Fitting a minibinder to the helices of FliJ

How does a small protein hold a helical surface where greasy and charged side chains lie side by side? This site on Vibrio flagellar FliJ mixes leucines and isoleucines with acids, bases and amides, and covering the former risks stripping water from the latter. The binder has 72 residues and presents two helices joined by a loop.

Target sequence: MAAKQGLQRFRDMNQDRLEKIGQQLQKQQMQSARFEQNVEQLKSIYDECQVIDGESAMAWRNRHQLRDDLQHLEKLQQQHFALAQAEQRRLQSHLQQQNVRVKSLDTVLDKRRKIELSKAMRTEQRLNDEIGAQRYFQRRLNGSLPQ

Starting binder: GDDDDDDDEDKERIERIFRKLLDFLDNFEEDVKEEAKDDGGDGKPNIEDFEFVASQFRAFIVMFDVQQQQQQ

Structure prediction before any mutation:
């Protein structure tokens, strides 16, 4: 009785942990996708920043400053993306390990449930057999066996 | 040889740059808002990047508008 409750509680604790890791992974996947999208958008803007015909020296300086800023920000977003992907892979591995652990606990719990069900069925069969023998014996004592 | 074709192409490119800059700023602001929800902000990768980018992009837009007015 107490050992079964302990094992079920331990399985439920591991399921809760699995769900928390899953939530962390989902957040990390969204962050990775955001960094990747930002890199793509920054590249697109950089490609549009071409020479403007008749631009002044001031406009030329501002355009080059914008291009430099776009490349700097792209580099930072690429670094964030790489770190986010590394954390995503770590969480994926952790999630897989935790999932295997929960499945193993579910298998043990299922085997125990099947053993107890089989045990209960044998007990009920023995009881039914005893009732049947008792009713047969009672009918013989009463002498009523119609034909 | 029509000068109108060159002006139209430059105008369309500048409009694409502004649209893309504004789209990027909107997307980046959403990233900052999502990061702010989690922990109150320390170590967030995008807050300083966003303030830098918004300042630089606005400066670019202002300089272009001034230059267009002078060329009329």
């Amino acid at each position: 009785m107490a050992a079964k409750q302990g094992l079920q509680r331990f399985r439920d604790m591991n399921q809760d942990r699995l769900e928390k890791i899953g939530q962390q992974l989902q957040k990390q996947q969204m962050q990775s996708a955001r960094f990747e999208q930002n890199v793509e958008q920054l590249k697109s803007i950089y490609d549009e920043c071409q020479v403007i015909d008749g631009e002044s020296a001031m406009a030329w300086r501002n355009r080059h400053q914008l291009r430099d800023d776009l490349q700097h920000l792209e580099k930072l977003q690429q670094q964030h993306f790489a770190l986010a992907q590394a954390e995503q892979r770590r969480l994926q591995s952790h999630l897989q390990q935790q999932n295997v652990r929960v499945k193993s606990l579910d298998t043990v719990l299922d085997k125990r449930r099947k053993i107890e069900l089989s045990k209960a069925m044998r007990t009920e069969q023995r009881l039914n057999d005893e009732i049947g023998a008792q009713r047969y014996f009672q009918r013989r004592l009463n002498g009523s066996l119609p034909q | 040889g029509d000068d109108d074709d060159d002006d139209d192409e430059d105008k369309e490119r500048i409009e694409r740059i502004f649209r893309k800059l504004l789209d990027f700023l909107d997307n980046f602001e959403e990233d900052v808002k999502e990061e702010a929800k989690d922990d109150g902000g320390d170590g967030k990768p995008n807050i300083e990047d966003f303030e830098f980018v918004a300042s630089q992009f606005r400066a670019f837009i202002v300089m272009f508008d001034v230059q267009q007015q002078q060329q009329q």

All structures and outcomes here come from computation, not from experiment. Each trial makes its substitutions in the baseline, the best design up to that point, and is compared with it.

1. Does predicted binding survive arginine in place of Phe28 and tyrosine in place of Phe60? No, it weakens sharply. The binder's Phe28 only grazes the target's Asn38 and Gln77, while Phe60 rests against the target's Asn62 and Leu66. The variant cannot be placed reliably. Both substitutions add polarity to a hydrophobic face, which may be costly, but their effects cannot be separated.

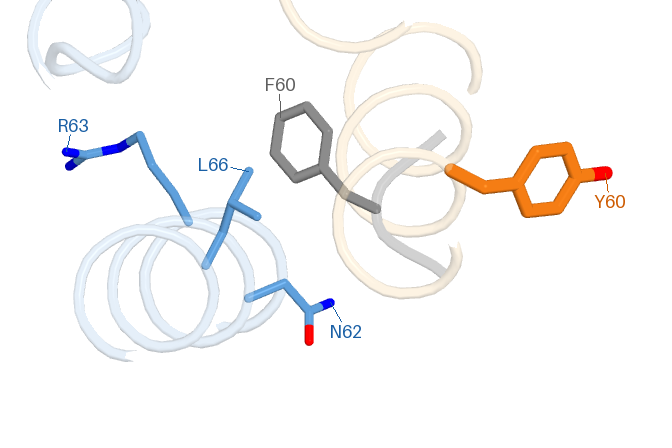
Tyrosine in place of Phe60 near the target's Asn62, Arg63 and Leu66, with the old side chain gray, the new one orange and target residues blue. Dashes in these pictures mark polar contacts in a single prediction; the text goes by what most predictions agree on, which may be fewer bonds.

2. Are valine in place of Ile14 and tyrosines in place of Phe28 and Phe52 a predicted improvement? No, they are a step backward. In the baseline, Ile14 meets the target's Ile52, and Phe52 lies against its Asp69. The variant's position is uncertain, so we cannot tell whether the shorter side chain or the added hydroxyls are responsible.

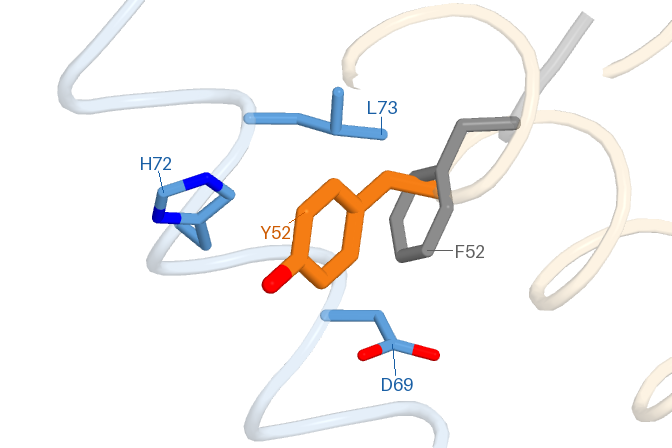
Tyrosine in place of Phe52 near the target's Asp69, His72 and Leu73.

3. Does the variant with alanine in place of Asp10 outperform the baseline in predicted binding? No, it underperforms. Asp10, on the first helix, brushes the target's Ile52 and Asp53, and alanine brushes only Ile52. Removing one acid from beside another might seem helpful, and these faint contacts do not explain the loss.

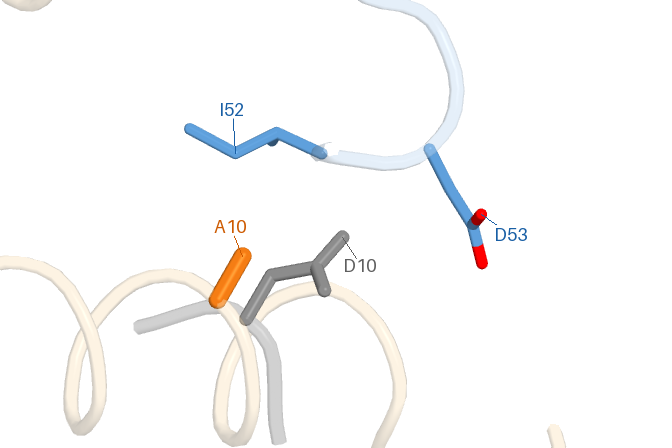
Alanine in place of Asp10 near the target's Ile52 and Asp53.

4. Might arginine in place of Ile17, serine in place of Phe24 and tryptophan in place of Met63 be expected to bind more poorly? Yes, much poorer binding is expected. In the baseline, Ile17 covers the target's Glu48 and Cys49, Phe24 nests among Asn38, Gln41, Leu42 and Leu73, and Met63 meets Met58 and Asn62. No dependable arrangement emerges for the variant. Disturbing so much nonpolar packing at once is a plausible cause.

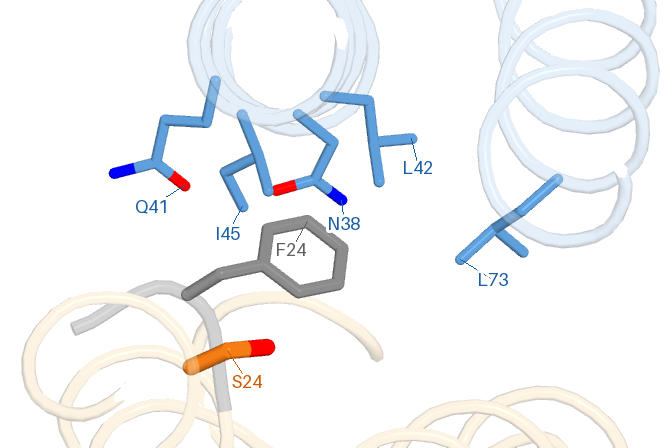
Serine in place of Phe24, laid onto the earlier pose, near the target's Asn38, Gln41, Leu42, Ile45 and Leu73.

5. If the binder carries tyrosine in place of Asp49, does its predicted binding get stronger? No, it weakens instead. Asp49, on the second helix, touches the target's Leu73 and hydrogen-bonds to Gln77. Tyrosine keeps neither contact and merely skims Leu76, and the binder shifts. The ring seems a poor fit where a short polar group has a partner.

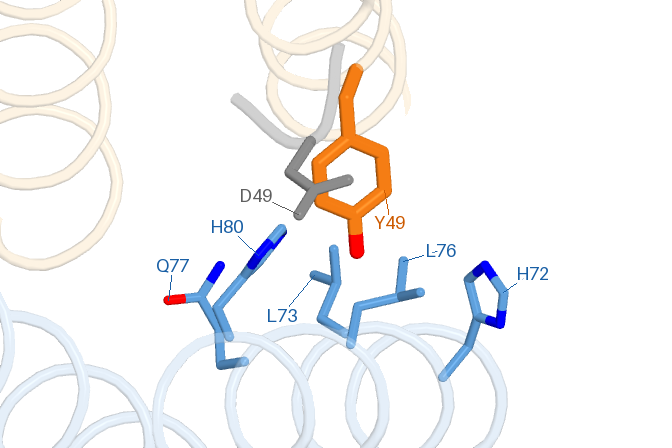
Tyrosine in place of Asp49 near the target's His72, Leu73, Leu76, Gln77 and His80.

6. Does predicted binding survive methionine in place of Lys20? Yes, and it improves. Lys20, on the first helix, hydrogen-bonds to the target's Ser44, forms a salt bridge with Glu48 and leans on Ile45. Methionine gives up the polar bonds but lies against the same residues. It probably covers this patch without the cost of pulling a charge out of water. Met20 joins the baseline.

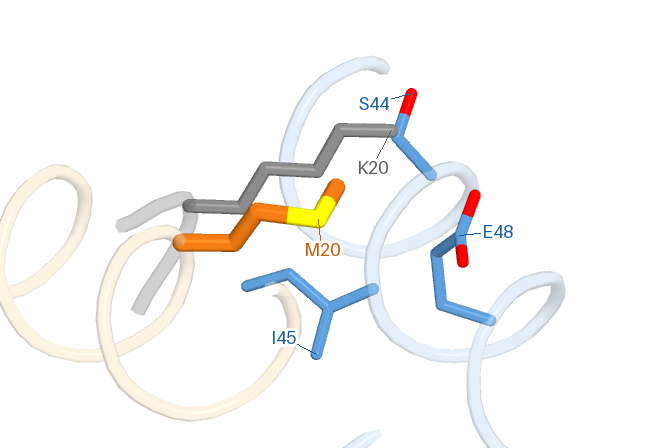
Methionine in place of Lys20 near the target's Ser44, Ile45 and Glu48.

7. Are histidine in place of Arg16 and threonine in place of Asp31 a predicted improvement? No, they are a long step backward. Histidine still touches the target's Glu48 but loses arginine's salt bridge to it. Threonine keeps the hydrogen bond to the target's Asn38 while trading contact with Arg34 for Phe35. Elsewhere, the binder's Asp49 loses its bond to Gln77, and Phe60 leaves Asn62. Either substitution could be the cause.

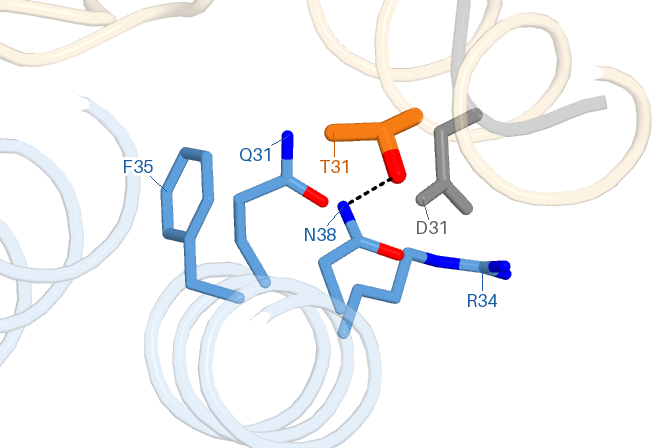
Threonine in place of Asp31 near the target's Gln31, Arg34, Phe35 and Asn38.

8. Does the variant with tyrosine in place of Asp31 outperform the baseline in predicted binding? No, it underperforms badly. Aspartate sits against the target's Arg34 and hydrogen-bonds to Asn38, whereas the tyrosine variant has no trustworthy placement. A bulky ring may not fit this polar spot.

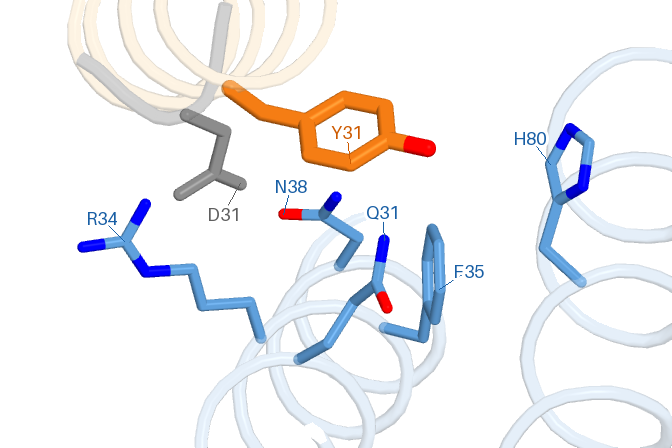
Tyrosine in place of Asp31 near the target's Gln31, Arg34, Phe35, Asn38 and His80.

9. Might valine in place of Glu34 and arginine in place of Glu35 be expected to bind more poorly? Yes, far more poorly. These glutamates, late in the first helix, only graze the target's Arg34 and Gln31, respectively, yet the variant's placement becomes uncertain. Losing acids and adding a base near the target's arginine could be unfavorable, as could valine's reluctance to form a helix.

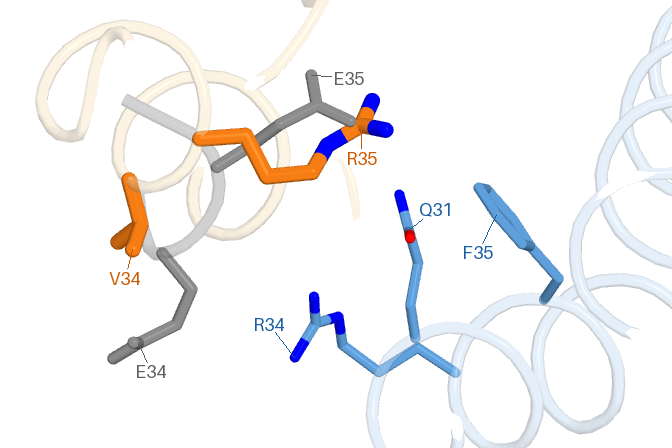
Valine in place of Glu34 and arginine in place of Glu35 near the target's Gln31, Arg34 and Phe35.

10. If the binder carries glutamines in place of Asp3 and Asp31, and phenylalanine in place of Asp42, does its predicted binding get stronger? Yes, it does. Position 3 and loop position 42 make no lasting contact before or after. The binder's Gln31 preserves aspartate's contact with the target's Arg34 and its hydrogen bond to Asn38. The contacts leave the gain unexplained, though trimming this acidic binder's charge may help. All three substitutions enter the baseline.

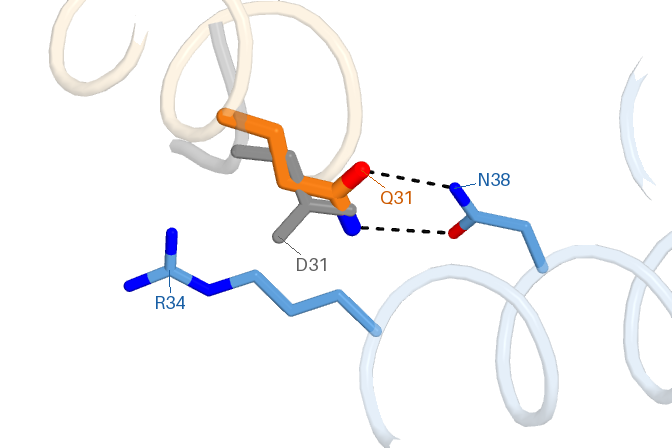
Glutamine in place of Asp31 near the target's Arg34 and Asn38.

11. Does predicted binding survive tyrosine in place of Phe42 and arginine in place of Phe52? No, it weakens. Tyr42 newly reaches the target's Leu83, and position 52 moves from the target's His72 to Asp69. The binder's Gln56 picks up Gln65, but its Asp38 loses a salt bridge to Lys27, Pro45 leaves His80, and Asp10 leaves Ile52. The losses, several in the loop, apparently outweigh the gains.

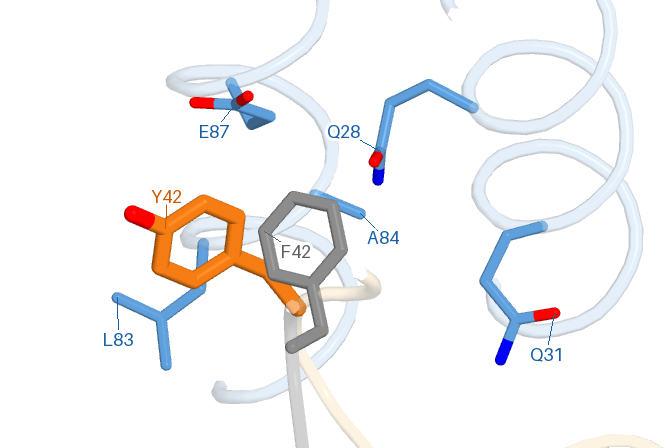
Tyrosine in place of Phe42 near the target's Gln28, Gln31, Leu83, Ala84 and Glu87.

12. Is valine in place of Ile17 a predicted improvement? No, it is on par. Valine keeps isoleucine's contacts with the target's Glu48 and Cys49, and the binder's Phe24 additionally meets Ile45. A slightly smaller branched hydrocarbon seems to do the same job. The baseline keeps Ile17.

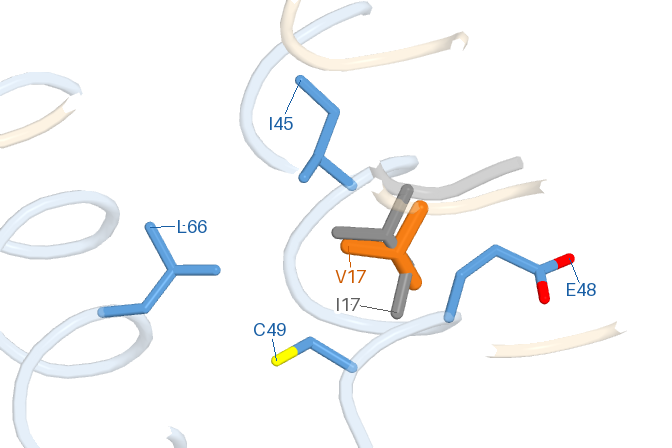
Valine in place of Ile17 near the target's Ile45, Glu48, Cys49 and Leu66.

13. Does the variant with threonines in place of Asn46 and Phe64 outperform the baseline in predicted binding? Yes, it does. Loop position 46 gives up its hydrogen bond to the target's Gln77, while position 64, previously out of contact, just reaches Asn62. New hydrogen bonds join the backbone of the binder's Gly43 to His80, and its Gln56 to Asp69. The benefit may therefore be indirect, and neither threonine can claim it alone. Both join the baseline.

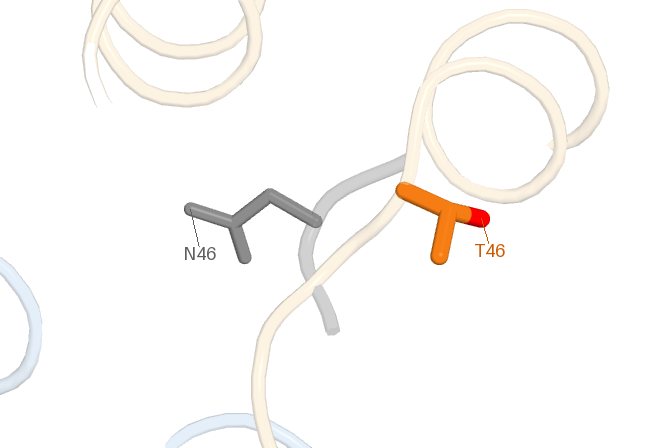
Threonine in place of Asn46, with the old binder laid onto the new pose and no target residue close enough to draw.

14. Might glutamine in place of Arg13, leucine in place of Phe24 and arginine in place of Ala59 be expected to bind more poorly? Yes, much more poorly. Gln13 hydrogen-bonds to the target's Arg63 and the backbone of Glu48 and Gln50, where arginine makes only glancing contact, and Arg59 reaches Gln65. Leu24 keeps the target's Gln41 and Leu42 and adds Ile45, but loses Asn38 and Leu73. The binder shifts, and the Gly43 and Gln56 hydrogen bonds disappear. Extra bonds at one end evidently do not guarantee a better overall fit.

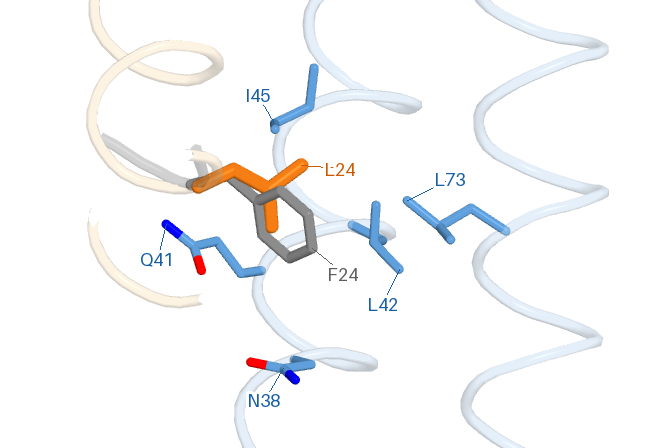
Leucine in place of Phe24 near the target's Asn38, Gln41, Leu42, Ile45 and Leu73.

15. If the binder carries methionine in place of Phe28 and asparagine in place of Glu35, does its predicted binding get stronger? No, it weakens greatly. Met28 still brushes the target's Gln77 but no longer Asn38, and Asn35 brushes the target's Gln31 as glutamate does. The binder's Gln56 loses its bond to Asp69, while its Asn27 gains one to Gln41. These modest changes do not explain so large a drop.

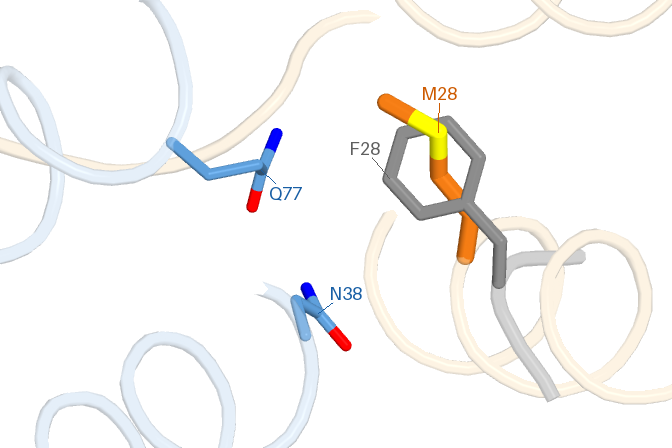
Methionine in place of Phe28 near the target's Asn38 and Gln77.

16. Does predicted binding survive leucine in place of Phe24 and lysine in place of Gln56? No, it weakens sharply. Lys56 exchanges a hydrogen bond for a salt bridge with the target's Asp69. Leu24 again trades the target's Asn38 and Leu73 for Ile45, and the binder again shifts, drawing its Leu21 and Phe57 off Leu66. Leucine may be too small to span both target helices as the ring does.

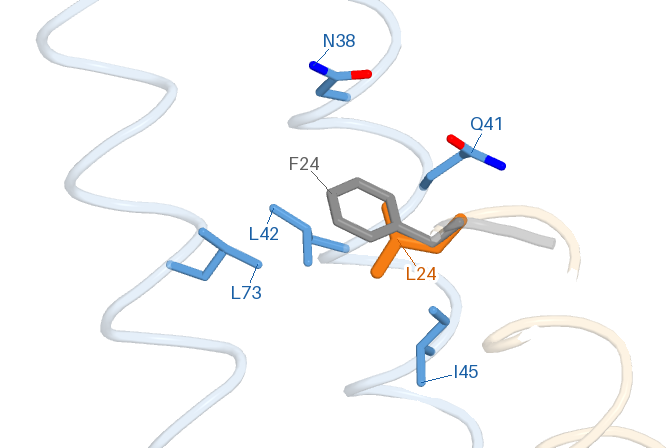
Leucine in place of Phe24 near the target's Asn38, Gln41, Leu42, Ile45 and Leu73.

17. Are glutamine in place of Arg13 and lysine in place of Gln56 a predicted improvement? No, they are on par. Gln13 hydrogen-bonds to the target's Arg63 and Glu48 backbone, and Lys56 touches Asp69 without glutamine's hydrogen bond. The target's Leu73 contacts Phe57 instead of Phe24. Since this pair is tolerated, suspicion for the losses in trials 14 and 16 falls on their shared Leu24, though it is never tried alone. The baseline stays.

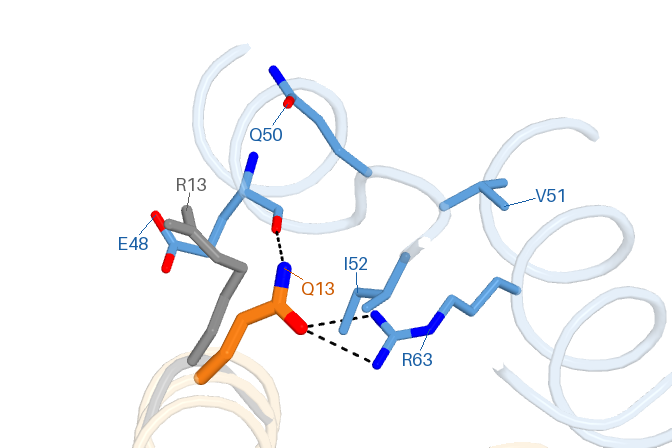
Glutamine in place of Arg13 near the target's Glu48, Gln50, Val51, Ile52 and Arg63.

The best design is the one from trial 13, carrying Gln3, Met20, Gln31, Phe42, Thr46 and Thr64. It is predicted to bind far better than the starting binder, with a confidently modelled interface.

Final binder: GDQDDDDDEDKERIERIFRMLLDFLDNFEEQVKEEAKDDGGFGKPTIEDFEFVASQFRAFIVMTDVQQQQQQ

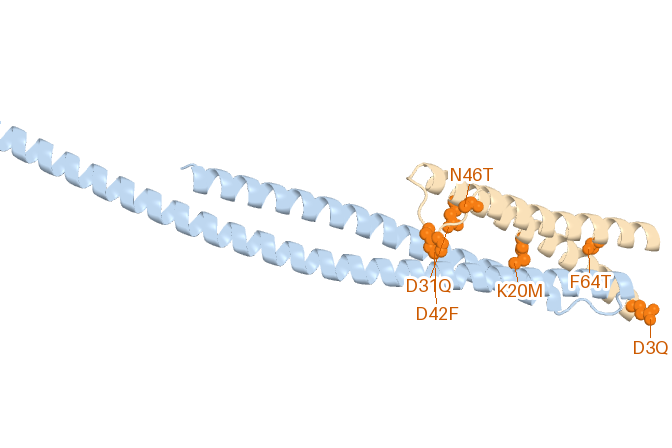
The final complex, with the target pale blue, the binder pale orange and side chains that differ from the start as orange spheres.

What does this target want? The predictions favor a nonpolar center. On the binder's first helix, that means isoleucine or valine at 17 against Cys49, methionine at 20 and leucine at 21 over Ile45, and phenylalanine at 24 reaching Leu42 and Leu73. On the second, Val53, Phe57 and Phe60 cover the target's Leu73, Leu70 and Leu66.

Around that center, the favored design pairs the binder's Arg16, Glu34 and Asp38 with the target's Glu48, Arg34 and Lys27, respectively. Glutamines at binder positions 31 and 56 hydrogen-bond to Asn38 and Asp69, and the binder's loop holds His80 through Gly43 and Pro45.

The predictions disfavor tyrosine at binder positions 31 and 49, and alanine at 10. They also caution against shrinking Phe24 or replacing Phe28, Phe52 or Glu35, although that evidence comes only from combined substitutions.